The binder covered a patch on a fungal DUF423 domain-containing protein made up of a mostly polar loop, the helical stretches on either side of it, and a second segment from much later in the chain that carried both hydrophobic and charged side chains. The binder was an antibody Fv, with a heavy chain (HC) and a light chain (LC). Every structure and every effect on binding described here came from computation, not experiment.

Target sequence: MPSNVLLKAAAILGGTSIGLCSYGSHSIKNIQGITERQIESWSTASKYQQFGALSLLCLYSISKTSAIKPKRISLSATLIFSGTLMFSGSIYLLVLNKDRFKFLGPVTPIGGLAMMAGWFALLF

Starting design: VH: QVQLVQSGAEVKKPGSSVKVSCKASGYTSTSYYISWVRQAPGQGLEYLGYITPDEGETNYNEKFKGRVTITADKSTSTAYMELSSLRSEDTAVYYCARGKVYILDPNGIDVWGQGTMVTVSS VL: DVVMTQSPLSLPVTLGQPASISCRSSQSLDGFGIPPRLNWFQQRPGQSPRRLIYKASNRDSGVPDRFSGSGSGTDFTLKISRVEAEDVGVYYCMQYLQRLSTFGQGTKLEIK

Predicted starting complex, target first:
Amino acid sequence: MPSNVLLKAAAILGGTSIGLCSYGSHSIKNIQGITERQIESWSTASKYQQFGALSLLCLYSISKTSAIKPKRISLSATLIFSGTLMFSGSIYLLVLNKDRFKFLGPVTPIGGLAMMAGWFALLF
Amino acid sequence: QVQLVQSGAEVKKPGSSVKVSCKASGYTSTSYYISWVRQAPGQGLEYLGYITPDEGETNYNEKFKGRVTITADKSTSTAYMELSSLRSEDTAVYYCARGKVYILDPNGIDVWGQGTMVTVSS
Amino acid sequence: DVVMTQSPLSLPVTLGQPASISCRSSQSLDGFGIPPRLNWFQQRPGQSPRRLIYKASNRDSGVPDRFSGSGSGTDFTLKISRVEAEDVGVYYCMQYLQRLSTFGQGTKLEIK
Repeated sequence: MPSNVLLKAAAILGGTSIGLCSYGSHSIKNIQGITERQIESWSTASKYQQFGALSLLCLYSISKTSAIKPKRISLSATLIFSGTLMFSGSIYLLVLNKDRFKFLGPVTPIGGLAMMAGWFALLF
Repeated sequence: QVQLVQSGAEVKKPGSSVKVSCKASGYTSTSYYISWVRQAPGQGLEYLGYITPDEGETNYNEKFKGRVTITADKSTSTAYMELSSLRSEDTAVYYCARGKVYILDPNGIDVWGQGTMVTVSS
Repeated sequence: DVVMTQSPLSLPVTLGQPASISCRSSQSLDGFGIPPRLNWFQQRPGQSPRRLIYKASNRDSGVPDRFSGSGSGTDFTLKISRVEAEDVGVYYCMQYLQRLSTFGQGTKLEIK
């Protein structure tokens, strides 16, 4: 990811994660038929989105130094960004309408693995 | 065709318990919860509680907490409502009804069972 | 708990004339961009309830278009444009905003 895209991505993910966390805390938990598992899943999704956003912001700050090669930062940022969208995005959609989005079930763990790979990419 | 078929009428003595069944057919969605509602003779509708389809999570009306138990058997697509420590005031028609969880497009209760008369008398 | 209050409780109507049933909730049933969580049910004599309306204004399939629902916030109305003999029964509003639904007292519609 180019560094100007990286800062924008971090800002959008960070800002929207706060709104989604608030929606989960104040709106979703009172809906008739909602389960405790669904409430927890939404909370997990918003917290991991916050984590992903902060990770991208940190990578942006590091990209302004000579500490890590730009190619490794770009690889790590791409994996963390795409993994966060897959992980948190799939969970949000599954909570919103399980019947319509059940095909996203496998996307959640793949997103988690992509986030993990993005972090480990900083070792090489 | 979506149907909720309930067990037959019951006559019970005070202090006993009753278990009403509700067999669902015509759908397989995991997004539908089963609610239980009762109606005393000549009276309005009173909500007892519900059970979720996959997780089996229940929520009960506080008025009946401790006396009502709602369960489900996924293998037979059947929900059950058990009311214990029966009193004459519990004489009513008991309905099961399904509802759908759509956070963005909630529809409430859409289909009712035929009702089960439970009579509590000495 | 959300209290649902219907009026009138008894509604005698002449065939072919309009009927209107009011339902008021103790709390708002909608929000920004969120449709009202209100059902209307019809219970004919000796039958189980039947859904007429969901989301306060959406007519269920198979429900005649002479039935309409309206309202927002705490005030809701069910209207029948021209009452027919088959419309006799008790009408209930129900909120499904909270985990546990509550019903209005019911409005008994009768033909004069």

Numbering runs sequentially along each chain, not by an antibody scheme. Binder residues carry HC or LC, and all others belong to the target. Each round began from the best design so far, called the parent.

At the start, both chains met at Q32 in the target loop, which formed hydrogen bonds with HC Y33, HC Y47, LC S101 and the backbone of LC R99. CDR-H2 lay along G33, T35 and E36, while HC I103 in CDR-H3 rested against I28, I31, I34, V95 and L96. Salt bridges joined HC D54 to K98, HC K100 to D99, and LC R99 to E36.

## Round 1: HC 55 and 104

In HC E55→Q + HC L104→V, the original glutamate had rested against T35 and the leucine against L96. Here is what the pair did to the binder: it lowered predicted affinity.

The variant could not be placed reliably on the target. Removing a charge or shortening a hydrophobic side chain could each have mattered, but the effects could not be separated. The starting design remained the parent.

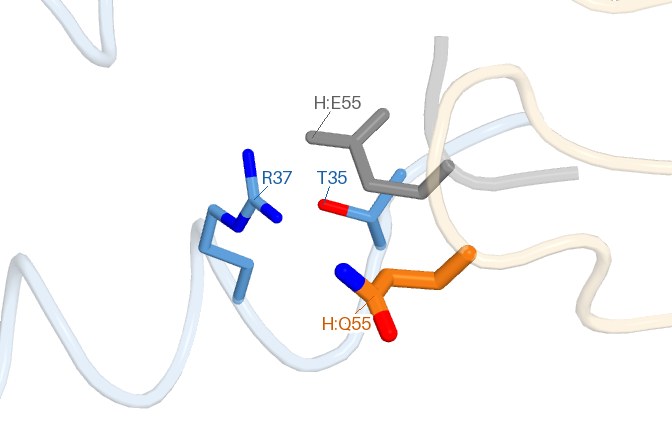
HC E55→Q beside T35 and R37, with the old side chain gray, the new one orange and target residues blue. Throughout, dashed lines are the polar contacts of just the one model drawn; a bond that most other predictions lack is treated as absent in the text.

## Round 2: HC 50

HC Y50→T replaced a CDR-H2 ring that lay against Q32 and G33. Against the parent, it was predicted to leave a far poorer binder.

No dependable model of the complex emerged. Glycine leaves its backbone open to a flat ring, and threonine was probably too short to cover G33 in the same way. The tyrosine stayed.

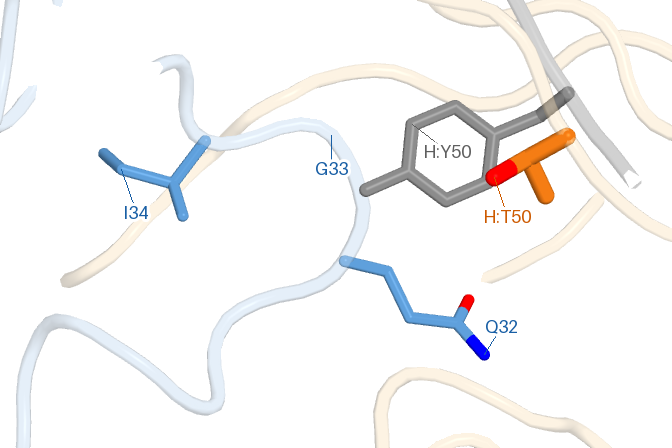
HC Y50→T with target Q32, G33 and I34.

## Round 3: HC 102

HC Y102→W changed a CDR-H3 tyrosine that leaned on N97. Introducing it brought a decline in computed binding.

The variant's position on the target was uncertain, so contacts offered no explanation. The larger indole may have fitted this polar edge less well. The replacement was dropped.

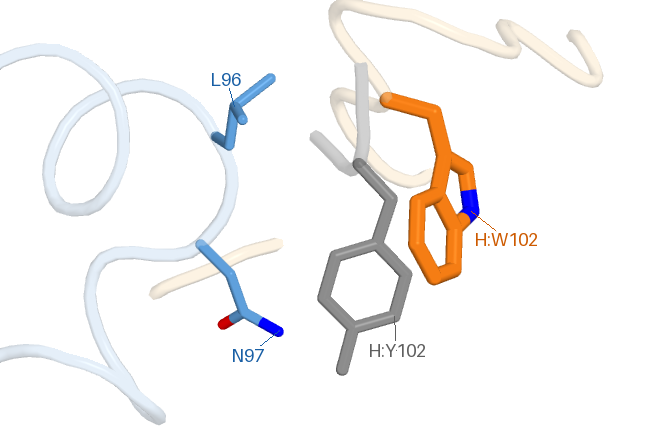
HC Y102→W with target L96 and N97.

## Round 4: HC 101 and LC 98

HC V101→T + LC Q98→K altered a valine that sat against G33 and a glutamine that only grazed N30 and Q32. The predicted outcome was a more stable complex.

HC T101 just brushed Q32, and LC K98 kept the same faint contacts as before. The clearer changes lay elsewhere: HC Y102 now pressed against D99 and hydrogen-bonded to it, and HC I103 formed a backbone-to-backbone hydrogen bond with L96, although LC R99 lost its salt bridge to E36. CDR-H3 may have settled better against the target, but neither replacement could be credited alone. Both were carried forward.

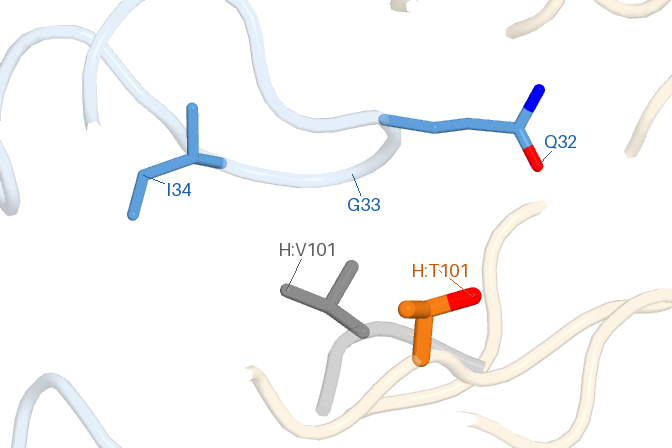
HC V101→T with target Q32, G33 and I34.

## Round 5: LC 100 and 101

LC L100→G + LC S101→F changed two CDR-L3 neighbours of Q32, a leucine that skimmed it and a serine that hydrogen-bonded to it. The prediction classed this mutant as strongly affinity-reducing.

No trustworthy bound arrangement was found. Phenylalanine would remove the bonding hydroxyl and might crowd Q32, while glycine might loosen the loop. Neither was kept.

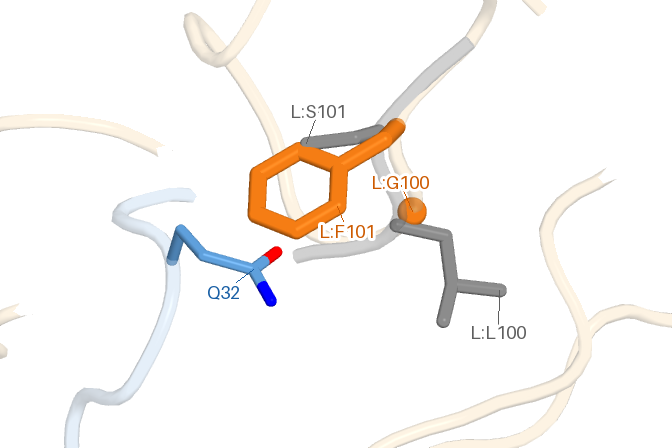
LC L100→G + LC S101→F with target Q32.

## Round 6: HC 57 and LC 96

In HC E57→L + LC Y96→K, the glutamate had touched T35 and E36 and hydrogen-bonded to the E36 backbone, despite their like charges. The tyrosine had scarcely reached Q32. Of the two designs, the better predicted binder was the parent, by a wide margin.

The variant's contacts could not be established. Any relief from charge repulsion may have been outweighed by losing the hydrogen bond, or the lysine may have disturbed CDR-L3. The parent stood.

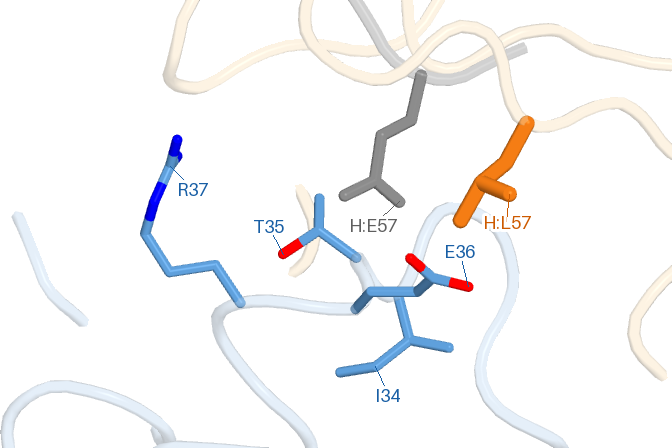
HC E57→L with target I34, T35, E36 and R37.

## Round 7: HC 55

HC E55→D shortened a side chain that, in the current parent, lay against T35 and R37 and formed a salt bridge with R37. What this did to the binder was lower its expected affinity.

Aspartate kept the salt bridge and the T35 contact, even adding a hydrogen bond to T35, and HC T52 gained contact with G33. However, packing against R37 disappeared, as did the contacts between HC Y102 and D99. Charge alone was apparently not enough, and glutamate's reach probably mattered too. Glutamate was retained.

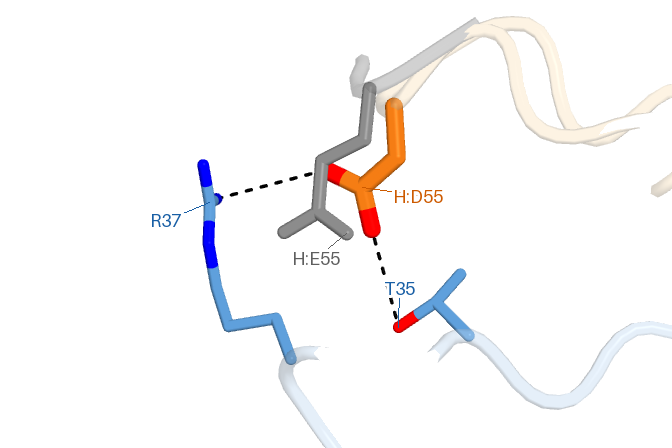
HC E55→D with target T35 and R37.

## Round 8: LC 99

LC R99→Y replaced an arginine that hydrogen-bonded to the K29 backbone and rested on N30, while its own backbone bonded to N30 and Q32. Relative to the parent, it was predicted to make a much poorer binder.

The complex could not be modelled with confidence. A rigid ring probably could not mimic arginine's long, flexible reach to the target backbone. The arginine stayed.

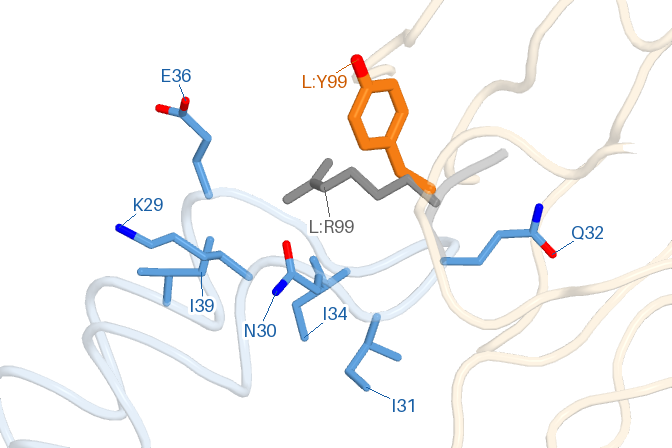
LC R99→Y with target K29, N30, Q32 and neighbouring residues.

## Round 9: HC 33 and LC 99

HC Y33→W + LC R99→L changed that same arginine, with its hold on K29, N30 and Q32, and a tyrosine that hydrogen-bonded to Q32 while covering Q32 and G33. Introducing both gave a steep decline in predicted binding.

No reliable placement emerged. Leucine's side chain cannot donate hydrogen bonds and tryptophan lacks tyrosine's hydroxyl, so either could have weakened the grip on the loop. Both were discarded.

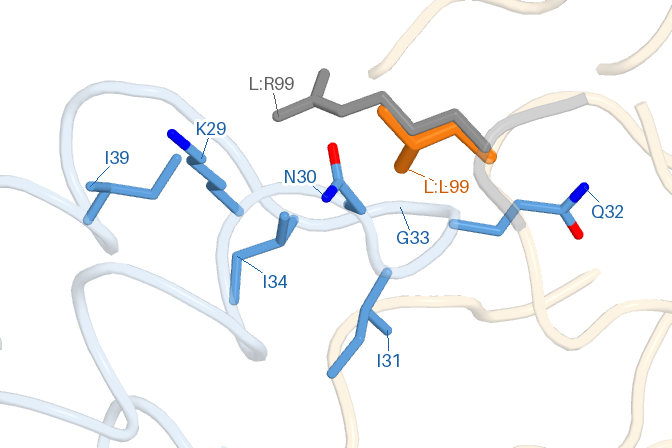
LC R99→L, with the variant laid onto the parent's pose, near target K29, N30, I31 and Q32.

## Round 10: LC 97 and 98

LC L97→F + LC K98→G involved only glancing contacts: both old residues brushed N30 and Q32, and the leucine also brushed I31. The computed outcome was a destabilized complex.

LC F97 grazed only N30, and LC G98 still skimmed N30 and Q32. Elsewhere, HC T52 gained contact with G33 and HC I103 with Y23. These contacts did not explain the decline. The parent was unchanged.

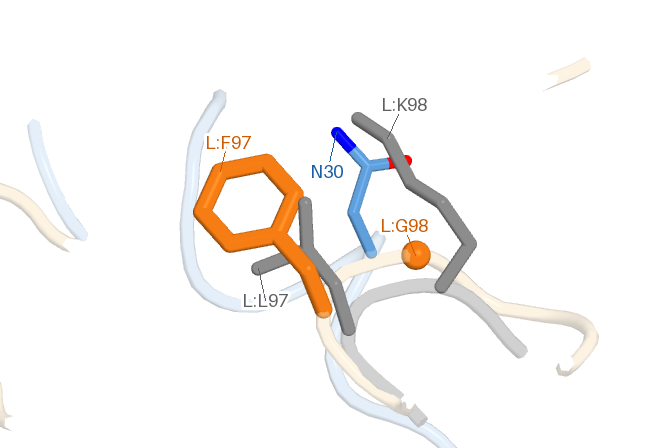
LC L97→F + LC K98→G with target N30.

## Round 11: LC 97 and 101

LC L97→I + LC S101→G replaced the leucine lying lightly along N30, I31 and Q32 and the serine bonded to Q32. This mutant was classed as sharply reducing predicted affinity.

Its binding geometry remained unresolved. As in round 5, the serine hydroxyl was gone, suggesting that its hydrogen bond mattered, though both rounds included a second replacement. The pair was set aside.

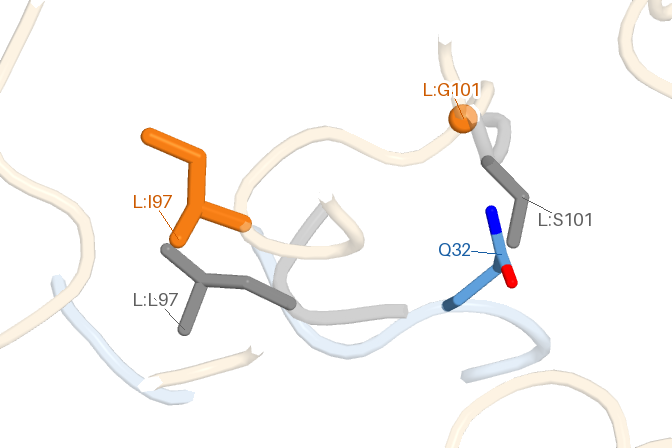
LC L97→I + LC S101→G with target Q32.

## Round 12: HC 52 and 103

In HC T52→D + HC I103→H, the threonine had touched T35. The isoleucine had nestled among I28, I31, I34 and L96, with a backbone hydrogen bond to L96. Between parent and variant, the parent was expected to bind far better.

The variant gave no credible bound structure. Polar histidine probably suited the hydrophobic cluster poorly, and aspartate added charge to an already acidic CDR-H2. Either could have been responsible, and neither was kept.

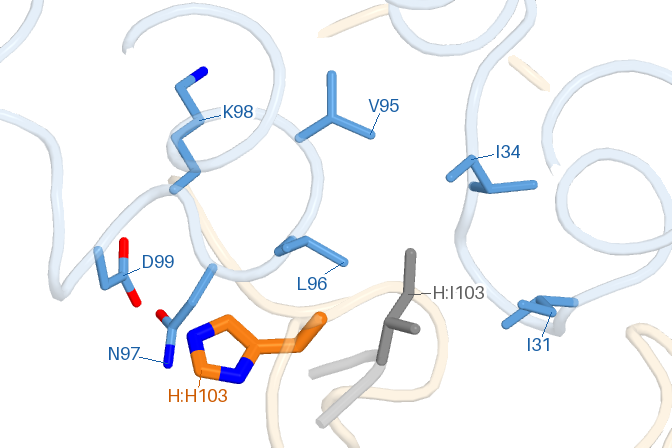
HC I103→H, with the variant laid onto the parent's pose, near target I31, I34, V95 and L96.

## Round 13: HC 29 and LC 36

HC S29→F + LC P36→T changed a CDR-H1 serine that hardly reached D99 and a CDR-L1 proline with no consistent target contact. What the pair did to the binder was raise its predicted affinity.

Neither new residue steadily touched the target. However, the LC G33 backbone gained a hydrogen bond to Y23, LC I34 met S27, and LC R99 bonded to the backbone of target I34, while HC I103 lost contact with I31. The benefit was probably indirect. Removing proline may have let CDR-L1 shift, although the phenylalanine could also have contributed. Both entered the parent.

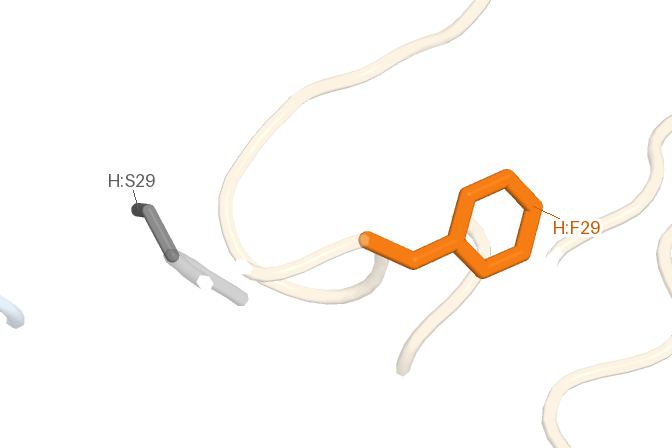
HC S29→F, with the old binder laid onto the new pose and no target residue close enough to draw.

## Round 14: LC 33

LC G33→M replaced the glycine whose backbone hydrogen-bonded to Y23. Against the parent, it was predicted to leave a better binder.

Methionine preserved that bond and also lay against Y23. Its flexible, sulfur-containing side chain suits aromatic rings, so the added packing was the likely reason. The replacement was kept.

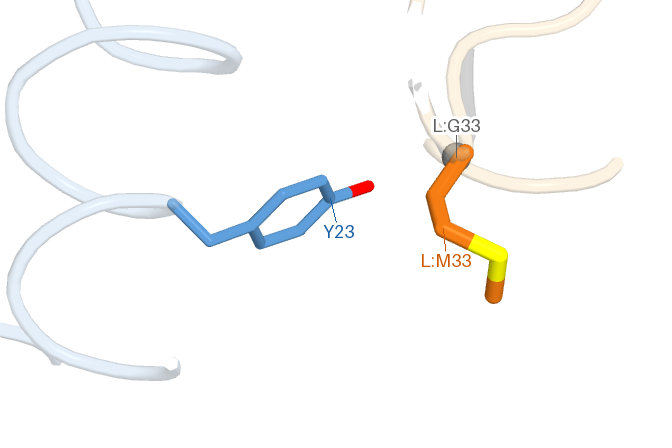
LC G33→M with target Y23.

## What this target wants

The best design came from round 14 and carried HC S29→F + HC V101→T + LC G33→M + LC P36→T + LC Q98→K. It was predicted to bind far better than the starting design, with a confidently modelled interface.

Final design: VH: QVQLVQSGAEVKKPGSSVKVSCKASGYTFTSYYISWVRQAPGQGLEYLGYITPDEGETNYNEKFKGRVTITADKSTSTAYMELSSLRSEDTAVYYCARGKTYILDPNGIDVWGQGTMVTVSS VL: DVVMTQSPLSLPVTLGQPASISCRSSQSLDGFMIPTRLNWFQQRPGQSPRRLIYKASNRDSGVPDRFSGSGSGTDFTLKISRVEAEDVGVYYCMQYLKRLSTFGQGTKLEIK

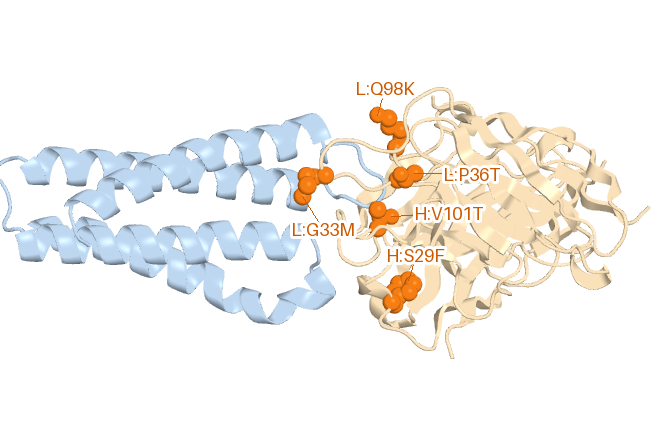
The whole final complex, with the target pale blue, the binder pale orange and side chains that differ from the start as orange spheres.

The predictions favored keeping a close network around target Q32 and G33: tyrosines at HC 33 and HC 50, a small hydroxyl at LC 101, and arginine at LC 99 reaching the loop backbone. Along T35 to R37, they favored glutamates at HC 55 and HC 57. The hydrophobic cluster around L96 suited aliphatic HC I103 and HC L104, with HC Y102 at its polar edge. HC Y47 and the salt bridges from HC D54 and HC K100 also featured in the final interface, but were never varied.

The modelled gains came at the margins of this core, most clearly from methionine at LC 33 against Y23. Single replacements argued against shrinking HC Y50, shortening HC E55, enlarging HC Y102 or putting tyrosine at LC 99. Paired replacements argued, less directly, against removing the LC S101 hydroxyl or making HC I103 polar. Overall, the predictions favored leaving the hold on the central loop intact while adding packing against the neighbouring helix.